Engineer: The target is an HPt domain-containing protein from Imperialibacter: MNTAVTLEQPKPLNIDFSIYTDDDQEFKKELCLLLVDNVKELHAALQESVQAGNLATFSATCHKVAVSIDMIDDHHVNTLIEKVKDAFYAQHPLLIAQYTSRLSAALLQLVIDIEAEIAMR

The starting binder is a nanobody, numbered sequentially along its chain: QVQLVESGGGSAQPGGSLRLSCAVSGSIFRIRAYGWFRQAPGKQRELVARIITGLDLTNYADSVKGRFTISRDNGWNTVYLQSNSLKPEDSAVYYCNVIAADESDFRLYDYWGQGTQVTVSS

Backbone model:
Amino acid sequence: MNTAVTLEQPKPLNIDFSIYTDDDQEFKKELCLLLVDNVKELHAALQESVQAGNLATFSATCHKVAVSIDMIDDHHVNTLIEKVKDAFYAQHPLLIAQYTSRLSAALLQLVIDIEAEIAMR
Amino acid sequence: QVQLVESGGGSAQPGGSLRLSCAVSGSIFRIRAYGWFRQAPGKQRELVARIITGLDLTNYADSVKGRFTISRDNGWNTVYLQSNSLKPEDSAVYYCNVIAADESDFRLYDYWGQGTQVTVSS
Repeated sequence: MNTAVTLEQPKPLNIDFSIYTDDDQEFKKELCLLLVDNVKELHAALQESVQAGNLATFSATCHKVAVSIDMIDDHHVNTLIEKVKDAFYAQHPLLIAQYTSRLSAALLQLVIDIEAEIAMR
Repeated sequence: QVQLVESGGGSAQPGGSLRLSCAVSGSIFRIRAYGWFRQAPGKQRELVARIITGLDLTNYADSVKGRFTISRDNGWNTVYLQSNSLKPEDSAVYYCNVIAADESDFRLYDYWGQGTQVTVSS
């Protein structure tokens, strides 16, 4: 279970759940829980890559959870993922620190947003 | 420009089996989900099964759980419905459905087949 940290109010997702779930609330819950797990895995991989000083774990996890990230299609998150990769490829320490911090916060917010969908009817 | 062609329908005895197939062709960018729906005369179309691509996640109507299995073939853009232990109430036109991103705007759309009849004798 996620911690009881209140960062921001939940934001609407771009996912049209009705098209995937056919208004089946239990199936929607299954999908959301799987998306949450994948976003949390990506967040953990980002932290590991920051500590290691390279993108190996983050890039591998991006590939592993690509379907989930693509389905969520959050423009802010997607932009930050690319900026983190670009900063590491450029070996730019200040941009690495800036964008990994921003992406970490965006991923935690995305978990909050998806968990709010589990609570909705 | 996108075509979904169902096959494998026909007549069955109660307790029998049929395997439905749906081949997807044309200018499809990315398939996000496959589905099977059915419609009996005088009834609304209802979901039978859904599979979300890439996320080992399937959903079934309560009336078919344990009897029907949806599956897909990654290499051929084909979805299947293995329909076992058929009952007269399974008689309907079965439609293939695909949720896919359109190449021009990257938005998700439904695509539908023309349907295949399944008739289970009473």

Where do they meet?

Analyst: On a mostly helical face, where the target's Ile19, Tyr20, Phe27, Leu31, Leu34, Val67 and Met71 form a hydrophobic patch bordered by Asp22, Asp24, Glu30, Asp70 and Asp73. All structures and outcomes here are model predictions, plausible but unverified by measurement.

Engineer: The first mutant puts serine in place of Ala33 in CDR1, and arginine and histidine in place of Leu57 and Asn59 in CDR2. What happens?

Analyst: Ala33 touches target Tyr20, Leu57 covers Phe27, Glu30 and Leu31, and Asn59 hydrogen-bonds to Asp24. The mutant ranks worse. It docks differently, with Arg57 reaching target Asp22, perhaps because charge suits the hydrophobic patch poorly.

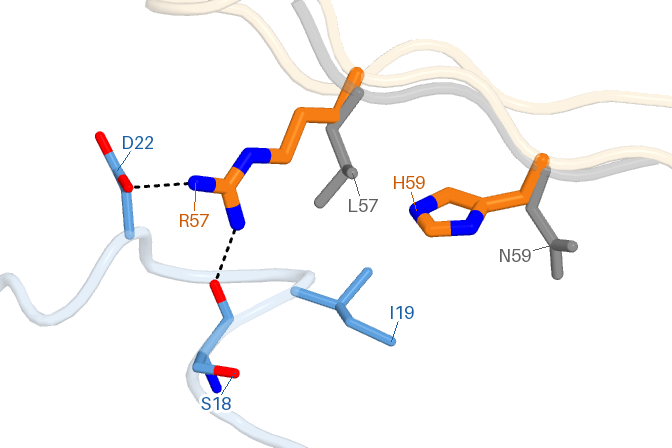
Arg57 and His59 near target Ser18, Ile19 and Asp22, with old side chains gray, new ones orange and target residues blue. The close-ups each come from a single predicted structure, whose polar contacts are dashed; the description keeps to bonds found in a majority of the models.

Engineer: What about lysine, glycine and arginine in place of Arg30, Ile52 and Leu55?

Analyst: Arg30 pairs with target Asp70, while the CDR2 residues Ile52 and Leu55 share the patch, both touching Met71. Computed binding goes down. The pose changes, and a new Arg55 salt bridge to target Asp22 apparently cannot repay the lost packing.

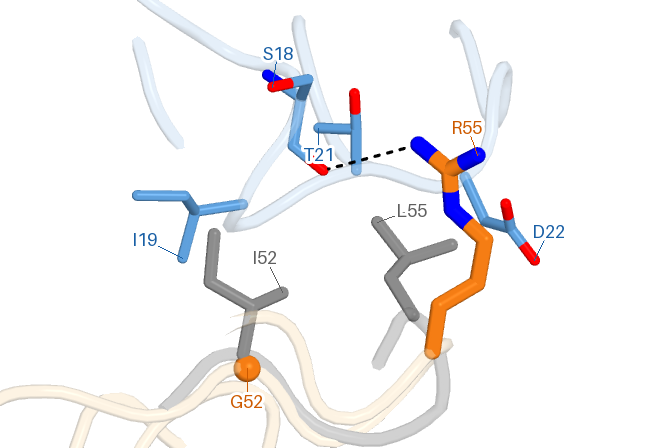
Arg55 and Gly52 with target Ser18, Ile19, Thr21 and Asp22.

Engineer: Alanine in place of Thr53, and threonine in place of Asp105 in CDR3?

Analyst: Thr53 grazes target Val67, and Asp105 has no lasting partner. This comes out ahead in the prediction and becomes the incumbent, the design to beat. Neither replacement adds contacts, though shedding negative charge might help against an acidic face.

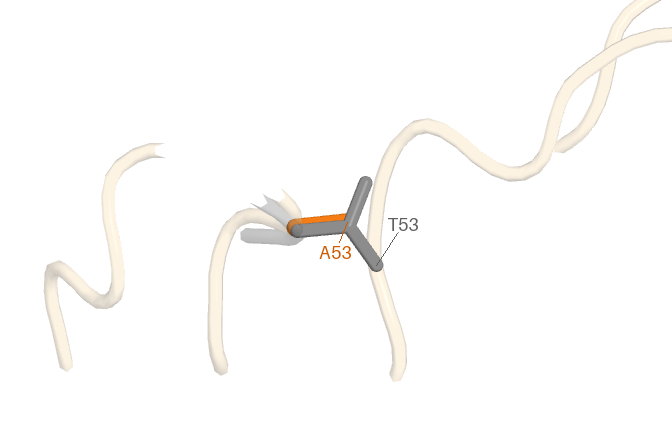
Alanine in place of Thr53.

Engineer: Leucine in place of Ile99 and arginine in place of Tyr109, both in CDR3?

Analyst: Ile99 rests on target Ile19, while Tyr109 makes no regular contact. The pair is predicted to impair binding severely. Leu99 adds target Tyr20, but binder Arg50 loses its salt bridge to Asp22, a possible cause.

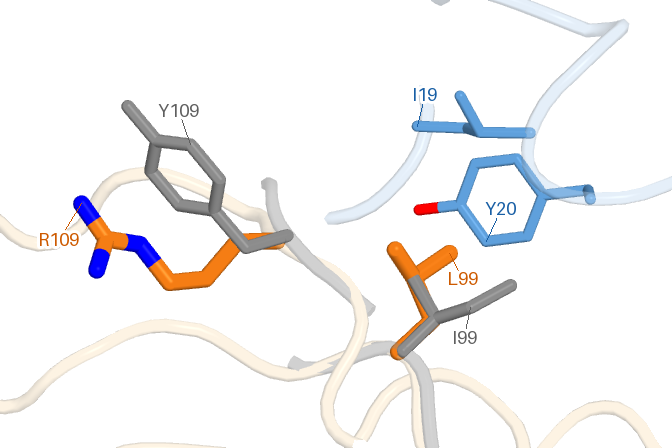
Leu99 and Arg109 with target Ile19 and Tyr20.

Engineer: And leucine in place of both Ile99 and Asn59?

Analyst: Ile99 again starts on target Ile19, and Asn59 meets Asp24 and Phe27. Computed binding goes down sharply. Leu59 keeps Phe27 but cannot hydrogen-bond to Asp24, and the Arg50 bridge disappears again. Suspicion falls on Leu99, though it never appears alone.

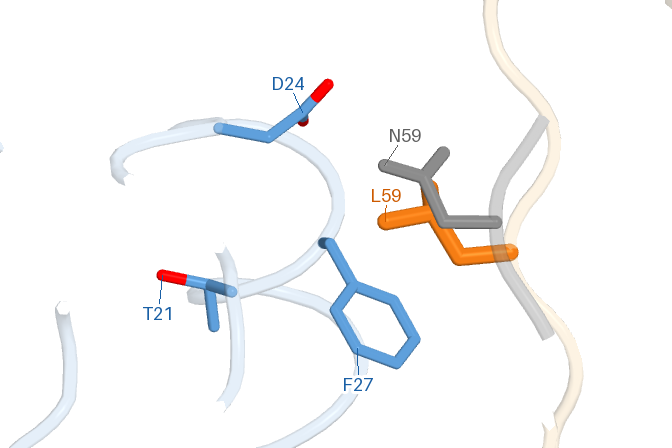
Leucine in place of Asn59, with target Thr21, Asp24 and Phe27.

Engineer: Tyrosine in place of Arg50, with alanine in place of Gly54?

Analyst: In CDR2, Arg50 pairs with target Asp22 and Gly54 brushes Val67. This ranks far worse, and the model finds no reliable docking. Losing the positive charge facing Asp22 may be responsible.

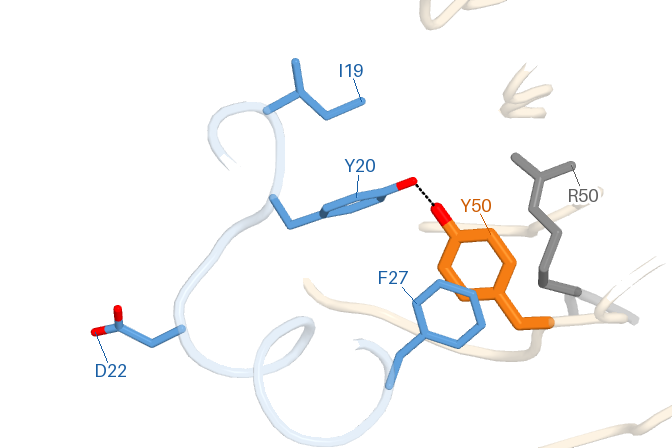
Tyrosine in place of Arg50, with target Ile19, Tyr20, Asp22 and Phe27.

Engineer: Valine in place of Arg32 in CDR1, and arginine in place of Gly54?

Analyst: Arg32 hydrogen-bonds to target Tyr20 and pairs with Asp70, while Gly54 lies near Val67. The mutant comes out far behind in the prediction, lacking a trustworthy pose. Arginine may be too bulky at 54.

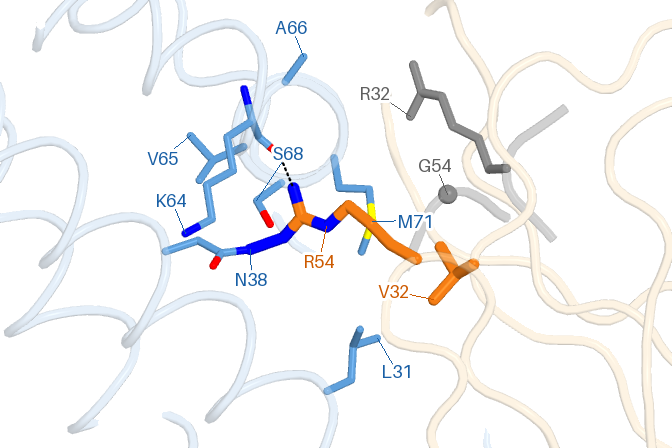
Arg54 and Val32, with target residues including Leu31, Asn38, Ser68 and Met71.

Engineer: Lysine in place of Leu57, and valine in place of Thr58?

Analyst: Leu57 lies against target Phe27, Glu30 and Leu31, and Thr58 skims the first two. These are predicted to diminish binding greatly, leaving the pose uncertain. As with arginine earlier, a charged residue at 57 may fit badly.

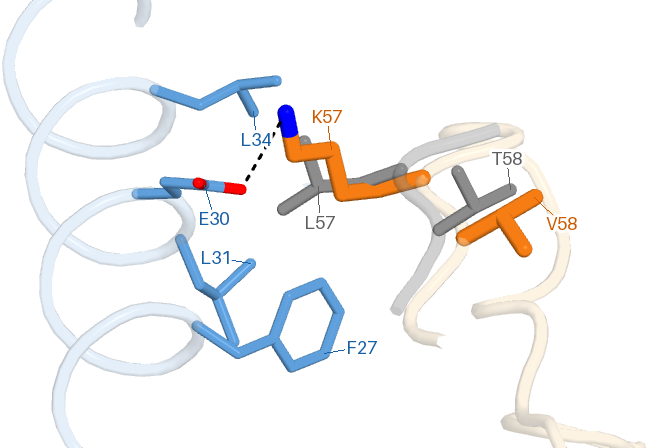
Lys57 and Val58 with target Phe27, Glu30, Leu31 and Leu34.

Engineer: Glycine in place of Arg32, and proline in place of Asp110 in CDR3?

Analyst: Arg32 holds target Tyr20 and Asp70, whereas Asp110 now has no stable partner. Computed binding goes up, making this the incumbent. Both new residues barely reach the target, but binder Arg30 gains packing on Ala66 and Val67. That, or removing another acid, may offset the lost salt bridge.

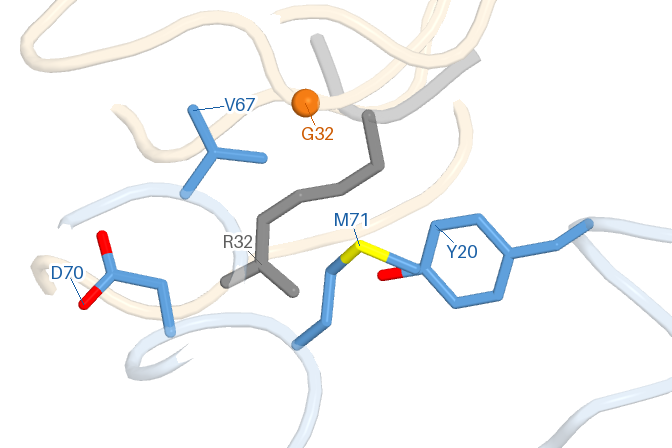
Glycine in place of Arg32, with target Tyr20, Val67, Asp70 and Met71.

Engineer: Isoleucine in place of Ala33, and tyrosine in place of Arg107 in CDR3?

Analyst: Ala33 sits against target Tyr20, and Arg107 pairs with Asp73. The result ranks much worse. Tyr107 finds no partner, the pose shifts, and binder Arg30 leaves Ala66 and Val67. Ile33 still touches Tyr20, and its bulk may push the binder aside.

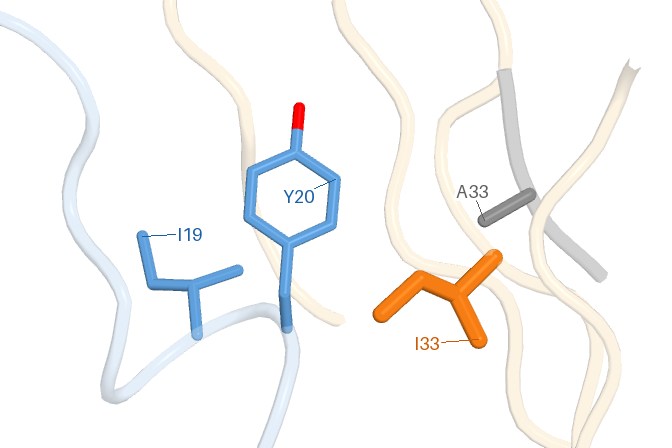
Isoleucine in place of Ala33, with target Ile19 and Tyr20.

Engineer: Tyrosine in place of both Arg50 and Ile99?

Analyst: Arg50 currently hydrogen-bonds to the backbone of target Ile19 and Tyr20, and Ile99 packs against both residues. Computed binding goes down steeply, with no dependable pose. Tyrosine probably cannot reproduce arginine's hydrogen bonds, and may crowd position 99.

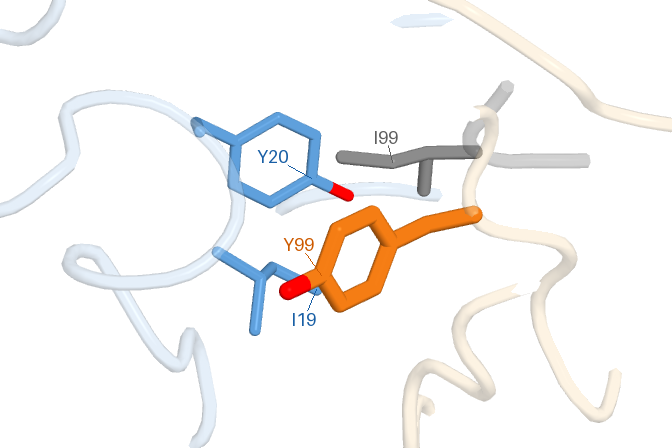
Tyrosine in place of Ile99, overlaid on the earlier pose, with target Ile19 and Tyr20.

Engineer: Leucine in place of Gly32, with lysine and isoleucine in place of Ala101 and Leu108 in CDR3?

Analyst: Gly32 just reaches target Val67, Ala101 is unengaged, and Leu108 touches Asp70 and Met71. The trio is predicted to boost binding and becomes the incumbent. Leu32 nestles among target Tyr20, Val67, Asp70 and Met71, Lys101 pairs with Asp70, and Ile108 meets Asp73. Hydrophobic filling and charge pairing plausibly outweigh binder Arg107 losing its bridge to Asp73.

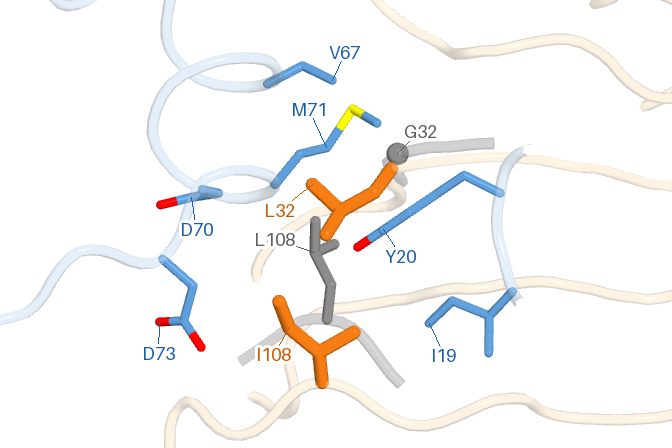
Ile108 and Leu32 with target Ile19, Tyr20, Val67, Asp70, Met71 and Asp73.

Engineer: Phenylalanine in place of Leu55, and glycine in place of Leu57?

Analyst: Both leucines touch target Leu34, and Leu57 also spans Phe27, Glu30 and Leu31. This comes out behind in the prediction. Phe55 extends to target Leu31 and Asn38, but Gly57 makes no lasting contact and the Arg50 bridge to Asp22 goes. Either loss could matter.

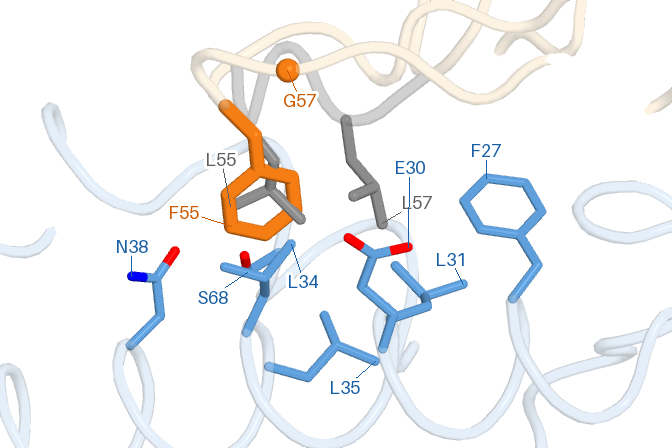
Phe55 and Gly57 with target residues including Phe27, Leu31, Leu34 and Asn38.

Engineer: Isoleucine in place of Leu32, and alanine in place of Gly54?

Analyst: Leu32 contacts target Tyr20, Val67, Asp70 and Met71, with Gly54 just short of packing on Val67. The mutant ranks worse. Ala54 takes over Val67 from position 32, while binder Ala33 loses Tyr20, suggesting that small shape changes disturb the fit.

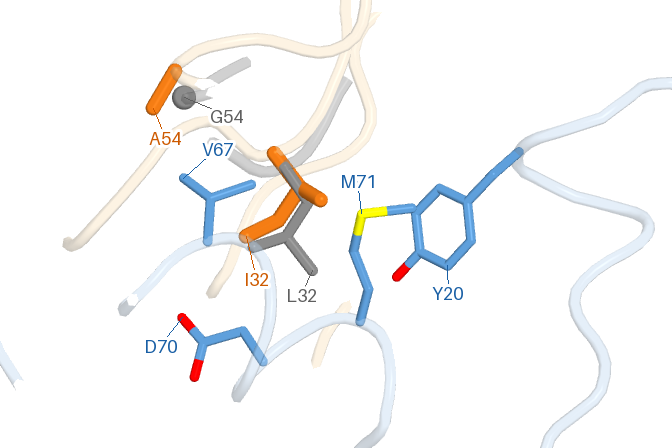
Ile32 and Ala54 with target Tyr20, Val67, Asp70 and Met71.

Engineer: Methionine in place of Asn59, and histidine in place of Ile108?

Analyst: Asn59 hydrogen-bonds to target Asp24, and Ile108 leans on Asp73. Together they are predicted to impair binding. His108 gains a hydrogen bond to the Asp70 backbone, but that seemingly fails to cover losing the Asp24 bond and the Arg50 bridge.

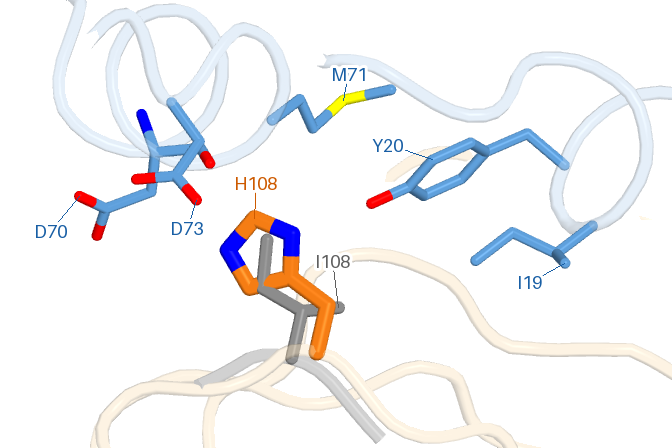
Histidine in place of Ile108, with target residues including Asp70, Met71 and Asp73.

Engineer: Isoleucine in place of Phe29 in CDR1, and alanine in place of Leu57?

Analyst: Phe29 grazes target Asp70, and Leu57 spans Phe27, Glu30, Leu31 and Leu34. Computed binding stays about level, so the incumbent remains. Ile29 is unengaged and Ala57 keeps only Phe27, so leucine's wider reach appears dispensable.

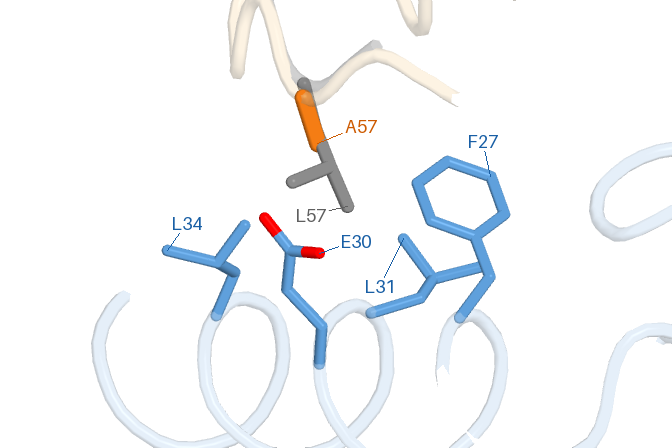
Alanine in place of Leu57, with target Phe27, Glu30, Leu31 and Leu34.

Engineer: Threonine in place of Ala53 and leucine in place of Ile108, restoring both originals?

Analyst: Ala53 skims target Val67, and Ile108 contacts Asp73. Computed binding goes down. Thr53 still only skims Val67, Leu108 sits loosely, and binder Arg30 and Ala33 lose Ala66 and Tyr20 respectively. At least one of the two earlier replacements seems to help.

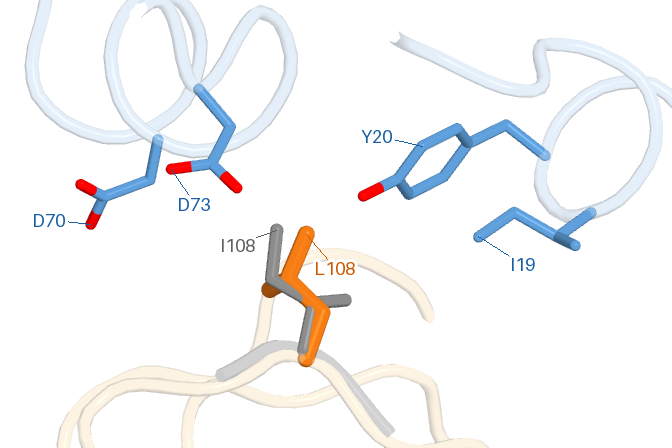
Leucine in place of Ile108, with target Ile19, Tyr20, Asp70 and Asp73.

Engineer: Which design is best overall?

Analyst: The incumbent, carrying Leu32, Ala53, Lys101, Thr105, Ile108 and Pro110. It ranks far better than the start and has a confidently predicted interface: QVQLVESGGGSAQPGGSLRLSCAVSGSIFRILAYGWFRQAPGKQRELVARIIAGLDLTNYADSVKGRFTISRDNGWNTVYLQSNSLKPEDSAVYYCNVIAKDESTFRIYPYWGQGTQVTVSS

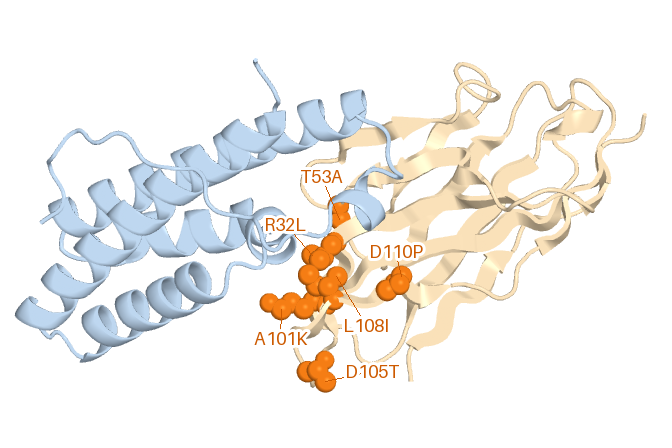
The final complex, target pale blue and binder pale orange, with changed side chains as orange spheres.

Engineer: So what does this target want?

Analyst: The predictions favor a hydrophobic center ringed by partners for the target's aspartates. Binder Leu32, Ile52, Leu55 and Ile99 cover the patch, and position 57 takes leucine or alanine against target Phe27. Around them, binder Arg50 pairs with Asp22, Asn59 hydrogen-bonds to Asp24, Arg30 and Lys101 pair with Asp70, and Ile108 rests on Asp73.

They also favor alanine at 33 and glycine at 54, and disfavor positive charge at 55 or 57, tyrosine at 50, and replacing Ile99 or Asn59. Because every mutant combines replacements, each preference is an inference.